Scientist: The target is a Streptomyces killer toxin-like beta/gamma crystallin domain-containing protein, possibly just one domain of it: MFRKFMTAATTLAAASALVVGLPATQASAAAIQKVACKNRTDFLKITSIDPRTPQTCFANAGSMPVGIIGVSHVSSGNNAGYLVYRRILDKNDHRYYFGKWHNKPVNLAGVFRVVIY

The starting design is a 70-residue minibinder: NKKKKKVIKKLKKFIEFLKDMYERFKKEFKKENEKGEISEEEFKKSEESVKRGLKELLKRFKKKLAKLLA

Computed backbone of the complex, before any changes:
């Protein structure tokens, strides 16, 4: 039941998670940025239960804000780092750490920062 | 009836969560803007996008809540 409402909620995060403004802070080629996922397996790929933007990919080291509701899977590719997220009933920030080639289902209610080492 | 009450309670908590997440997204983007990491224009564009999407989602869930309470 709750997951059904989470699905509806994630339609919003897709637009936020792909915030175009964040790429505009990019310095030259070394900055973390959102990238097209395509069929690449070496990017950090975050899967949302939002059918409007089901996947968001990231490349390069750094830290950037995001707005992704209902994260259901993390595939890290050639990246290590962490996601900063919230649970629905817990107001504390939590970190979800991943190493390279991490590929796991998760249940992260709202992700608001991506960090790649 | 017990199931209905559970759904209402979870829906209210999720609506509050969405409001909290909007405030958090806004705070994080404002920090980046103040550091000069994004322009004022990019910040406003990002904030507007998040605001519009969250408003639509909040409207949908609040409507569902009102329907269940009627």
């Amino acid at each position: 039941m709750f997951r059904k409402f989470m699905t509806a909620a994630t339609t919003l995060a897709a637009a936020s998670a792909l915030v175009v403004g964040l790429p505009a802070t990019q310095a030259s080629a070394a900055a973390i940025q959102k990238v097209a996922c395509k069929n690449r397996t070496d990017f950090l790929k975050i899967t949302s239960i939002d059918p409007r933007t089901p996947q968001t990919c990231f490349a390069n080291a750094g830290s950037m804000p995001v707005g992704i509701i209902g994260v259901s899977h993390v595939s890290s590719g050639n990246n290590a780092g962490y996601l900063v997220y919230r649970r629905i009933l817990d107001k504390n920030d939590h970190r979800y750490y991943f190493g390279k080639w991490h590929n796991k289902p998760v249940n992260l209610a709202g992700v608001f920062r991506v960090v790649i080492y | 009836n017990k199931k209905k009450k559970k759904v209402i309670k979870k829906l209210k908590k999720f609506i509050e969560f969405l409001k909290d997440m909007y405030e958090r997204f806004k705070k994080e983007f404002k920090k980046e803007n103040e550091k000069g990491e994004i322009s004022e224009e990019e910040f406003k564009k990002s904030e507007e996008s998040v605001k519009r999407g969250l408003k639509e989602l909040l409207k949908r869930f609040k409507k569902k809540l009102a329907k269940l309470l009627a």

Where does it sit?

Colleague: Its first helix lies across target strands and loops, where nonpolar P65, I69, I88 and F112 are accompanied by charged R86, K91, D93 and R113. Every structure here is generated by a model, and every effect on binding is predicted from those structures, not measured.

Scientist: Each variant edits the best design so far. What about E to S at position 32 with E to R at position 42?

Colleague: E32, in helix 1, touches target P65 and forms a salt bridge with R113; E42, in helix 2, touches target G21. The pair is expected to help, and both edits are kept. S32 still meets P65, R42 has no stable partner, and the binder shifts so that its E37 reaches R113. That replacement bridge may contribute, though neither edit can be credited alone.

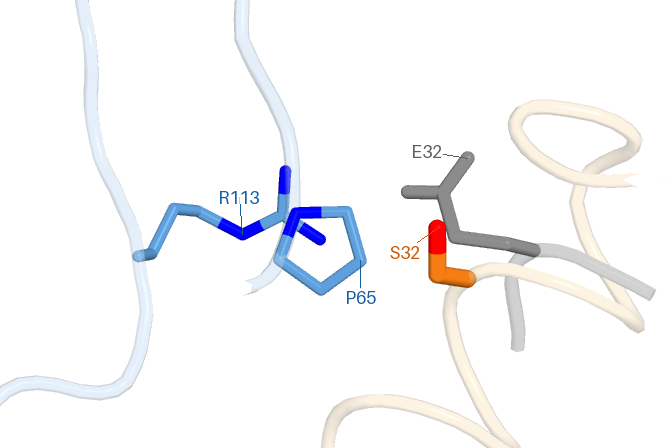
E to S at position 32 near target P65 and R113, with the old side chain gray, the new one orange and target residues blue. The close-ups each come from a single predicted structure, whose polar contacts are dashed; the text counts only contacts that most of the models share.

Scientist: And D to S at position 20 with F to S at position 25?

Colleague: In helix 1, D20 pairs with target K91, and F25 rests against target G67, I69 and F112. This is computed to be unfavorable. S20 loses contact, while S25 hydrogen-bonds to the target's V66 backbone, probably poor compensation for a ring and a salt bridge.

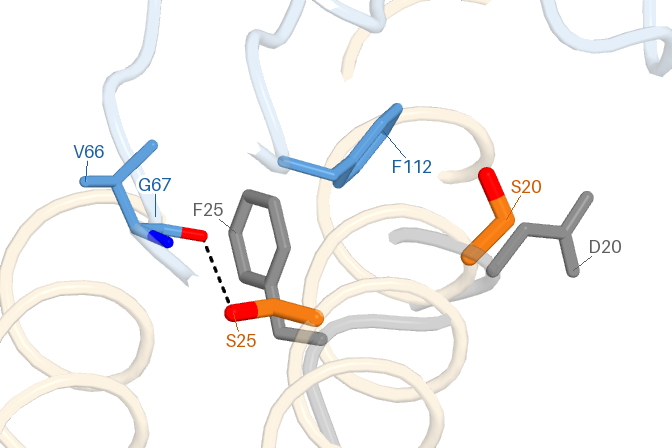
F to S at position 25 and D to S at position 20 near target V66, G67 and F112, with the old binder overlaid on the new pose.

Scientist: What does E to R at position 28 do?

Colleague: E28, in helix 1, touches target P65 and F112 and bridges to R113. The reversal is predicted to be severely damaging. No reliable pose emerges, plausibly because two positive side chains would face each other.

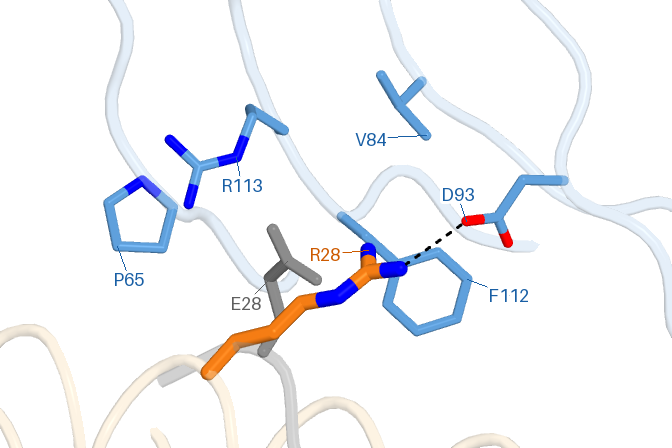
E to R at position 28, with target P65, F112 and R113.

Scientist: How about F to L at position 25 with E to D at position 37?

Colleague: F25 covers target G67, I69 and F112, and E37 reaches from the binder's loop to target R113. The variant is far less likely to bind, by the model. Leucine retains only G67, and the shorter aspartate loses the bridge. Both edits preserve chemical character, so size and reach may matter.

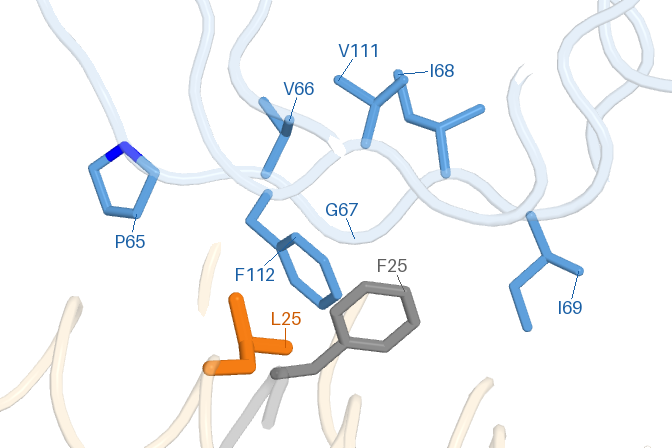
F to L at position 25, with target G67, I69 and F112.

Scientist: And F to D at position 17?

Colleague: F17, in helix 1, lies against target I88 and A109. The edit is predicted to be advantageous and carries forward. In a shifted pose, D17 touches target I88 and L89 and hydrogen-bonds to the L89 backbone. That loop may be better served by a hydrogen-bond acceptor than by a bulky ring.

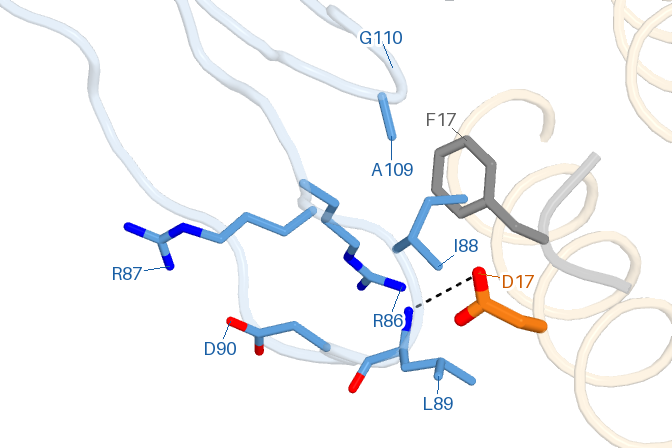
F to D at position 17, with target I88, L89 and A109.

Scientist: What about M to E at position 21 with F to M at position 29?

Colleague: Both belong to helix 1, where M21 contacts target R86 and F112, and F29 contacts target P65 and V66. These edits are expected to hurt badly. The model cannot place the binder with confidence. Burying a charge beside F112 could be costly, though losing the ring may also matter.

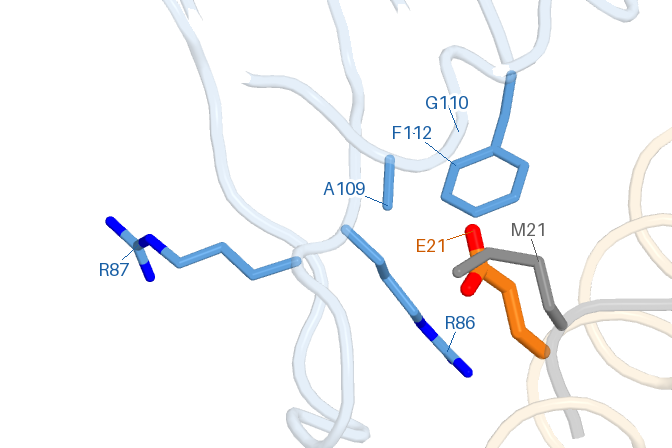
M to E at position 21, overlaid on the earlier pose, with target R86, A109 and F112.

Scientist: And I to F at position 38?

Colleague: Loop residue I38 only grazes target P65. The change is computed to be strongly unfavorable. Phenylalanine does settle against P65, but the binder moves: its M21 leaves target R86, and its F25 leaves target G110 and V111. The added bulk seems to disturb packing elsewhere.

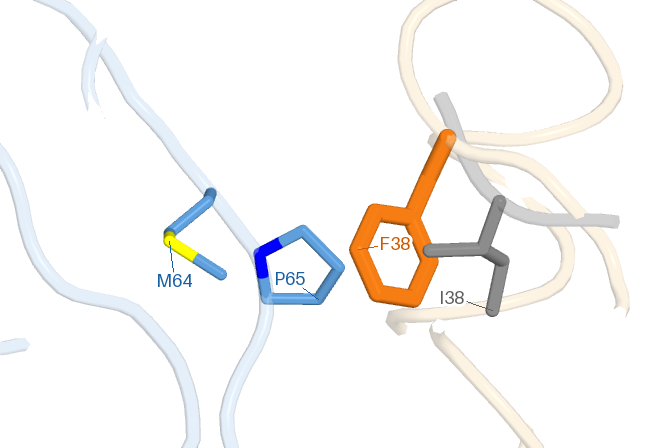
I to F at position 38, with target M64 and P65.

Scientist: What follows from D to E at position 17 with R to A at position 24?

Colleague: D17 holds the target's L89 backbone. R24, in helix 1, lies against target R86 and F112 and bridges to D93. By the model, this variant is less likely to bind. E17 keeps its packing without the hydrogen bond, and A24 touches only R86. Either lost polar contact could be responsible.

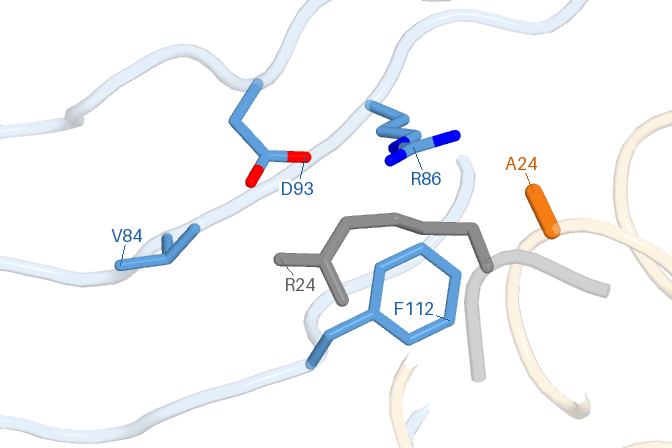
R to A at position 24, with target R86, D93 and F112.

Scientist: And E to V at position 37 with G to E at position 53?

Colleague: E37 pairs with target R113, while G53, in helix 2, brushes target D50 and I69. The combination is predicted to be very damaging, leaving no dependable pose. Valine cannot form the bridge, and glutamate may crowd I69 or repel D50.

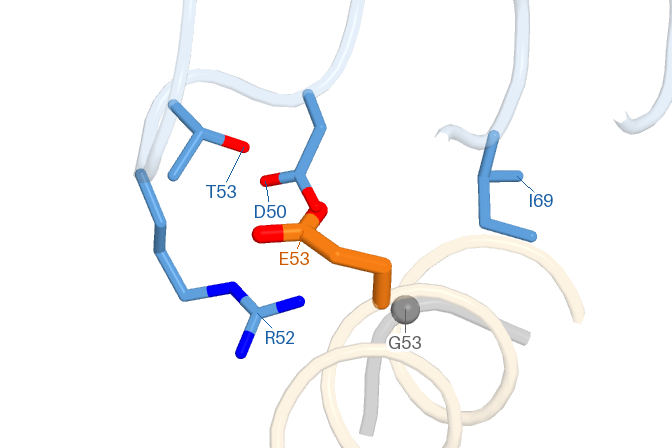
G to E at position 53, overlaid on the earlier pose, with target D50, R52, T53 and I69.

Scientist: How about F to Y at position 29 with R to E at position 42?

Colleague: F29 touches target P65 and V66; R42 has no regular partner. The pair is computed to be favorable, so both stay. Y29 only skims P65 and E42 remains free, but the binder shifts, and its S49 hydrogen-bonds to target D50. Any benefit may come through that repositioning.

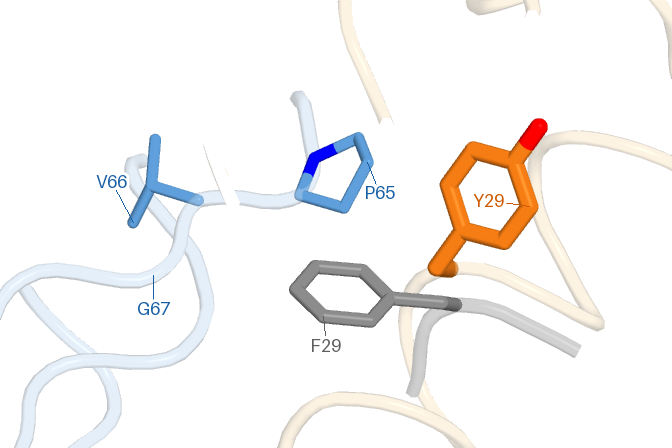
F to Y at position 29, with target P65, V66 and G67.

Scientist: And K to R at position 45 with E to K at position 48?

Colleague: Neither helix 2 residue consistently touches the target. Together the edits are expected to hurt. The new side chains also stay clear, yet the binder's S49 loses target D50 and its V50 loses target I69. The effect looks indirect.

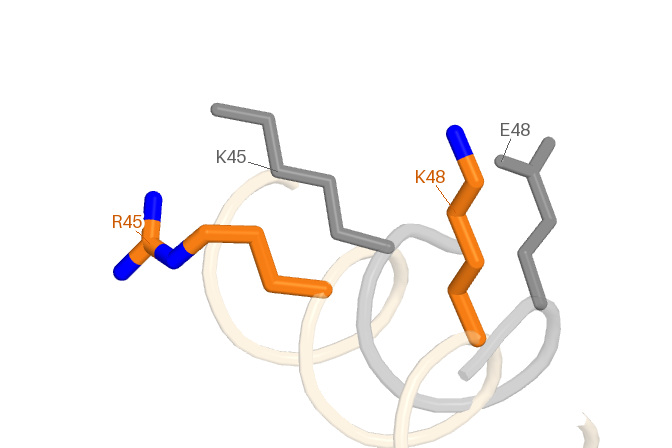
K to R at position 45 and E to K at position 48, with the old binder overlaid on the new pose and no target residue close enough to draw.

Scientist: What about I to K at position 38 with E to P at position 56?

Colleague: I38 now rests on target P65, and E56, in helix 2, on target I49. Binding becomes much less likely, by the model. K38 still meets P65, but P56 only brushes target R52, and helix 2 loses contacts with target D50 and I69. Proline may distort that helix.

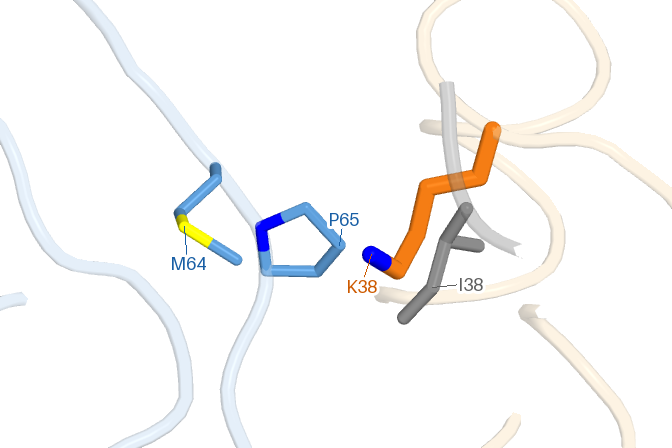
I to K at position 38, with target M64 and P65.

Scientist: And F to S at position 25 alone?

Colleague: F25 currently contacts target G67 and F112. The edit is predicted to be highly damaging. Serine retains only F112, and binder S49 loses its hydrogen bond. Although binder Y29 gains one to the G67 backbone, the ring's broad nonpolar surface appears hard to replace.

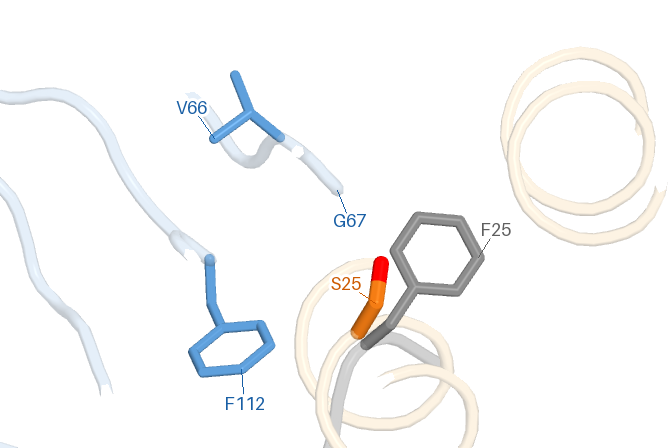
F to S at position 25, with target V66, G67 and F112.

Scientist: How about E to Q at position 28 with E to Y at position 56?

Colleague: E28 touches target P65 and bridges to R113; E56 touches target I49. This is computed to be very unfavorable. Q28 hydrogen-bonds to the target backbone at V66 and F112, and Y56 adds target P51, but the R113 bridge disappears. Together with the arginine variant, that suggests position 28 needs a negative charge, although tyrosine may share the blame.

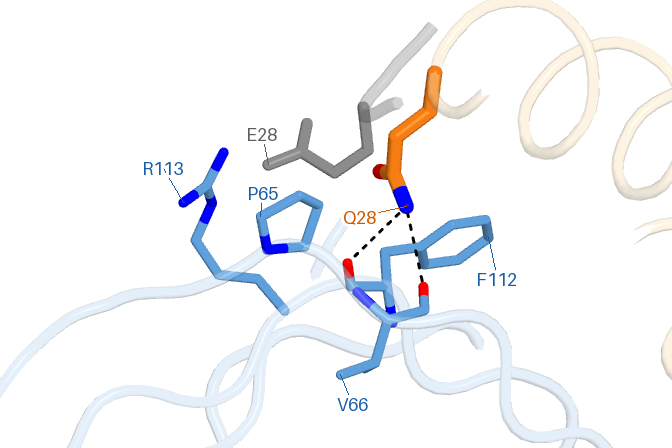
E to Q at position 28, with target P65, V66, F112 and R113.

Scientist: And S to N at position 49?

Colleague: S49, in helix 2, hydrogen-bonds to target D50. The edit is predicted to be tolerated, with no real gain, so serine stays. Asparagine lightly touches target D50, T53 and G67, suggesting that the hydrogen bond itself is dispensable.

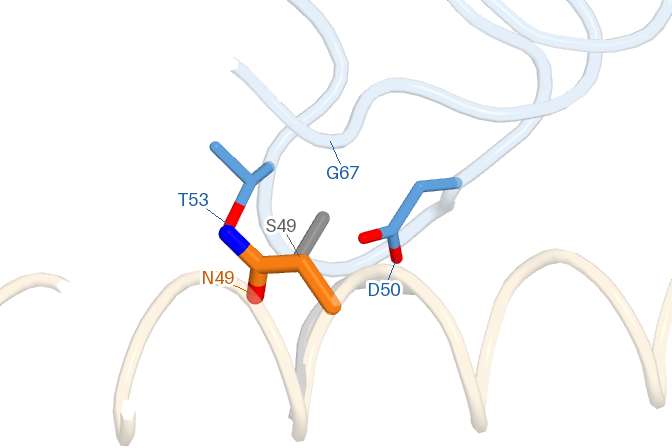
S to N at position 49, with target D50, T53 and G67.

Scientist: What about D to E at position 20 with R to L at position 24?

Colleague: D20 bridges to target K91, and R24 to target D93. The pair is expected to hurt greatly. E20 keeps its bridge, while L24 still lies against target R86 and F112 but cannot pair with D93. That loss is the likelier cause, though it is not isolated.

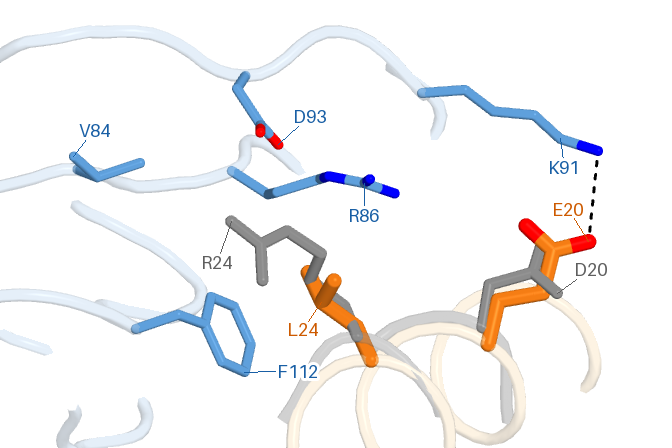
R to L at position 24 and D to E at position 20, with target R86, K91, D93 and F112.

Scientist: And E to I at position 42?

Colleague: E42 has no lasting target contact. The edit is computed to be unfavorable. Isoleucine finds no partner either, and with both gains and losses elsewhere, the contacts offer no clear explanation.

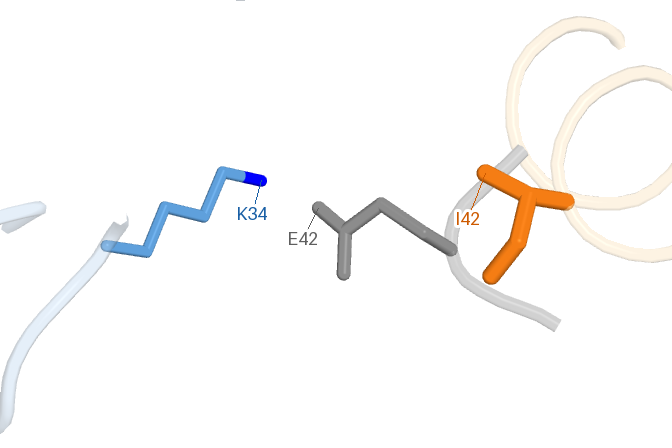
E to I at position 42, with target K34.

Scientist: What does K to R at position 45 do alone?

Colleague: K45 has no steady partner, and the variant is about as likely to bind, by the model, so lysine stays. R45 remains free, though binder E37 regains target R113. This points to position 48, alone or in combination, as the trouble in the earlier pair.

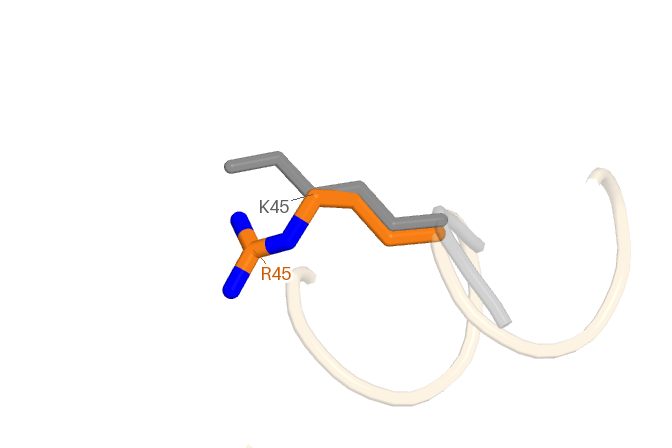
K to R at position 45, with no target residue close enough to draw.

Scientist: Which design comes out best overall?

Colleague: It carries F to D at position 17, F to Y at position 29 and E to S at position 32, with position 42 back at glutamate. By the model, it is far more likely to bind than the start, and its predicted interface is confident. Its sequence is: NKKKKKVIKKLKKFIEDLKDMYERFKKEYKKSNEKGEISEEEFKKSEESVKRGLKELLKRFKKKLAKLLA

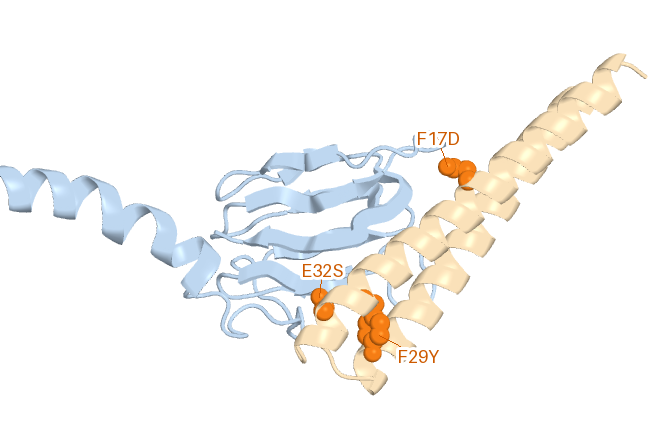
The final complex, with the target pale blue, the binder pale orange and side chains that differ from the start as orange spheres.

Scientist: So what does this target want from a binder?

Colleague: The predictions favor a helix with a nonpolar center: M21 and an aromatic F25 against target F112, A109 and G67. Around it, they favor a short acceptor at 17 for the target's L89 backbone, an acid at 28 for target R113 and, on evidence from paired edits, arginine at 24 for target D93, an acid at 20 for target K91 and serine at 32 near target P65. Helix 2 adds nonpolar V50, L54 and L57 against target I69, though no edit probes them.

They argue against shrinking 25, reversing the charge at 28 or putting a ring at 38 and, less certainly, against acids at 21 or 53 and proline at 56. Even away from direct contact, they prefer glutamate to isoleucine at 42, and probably to lysine at 48.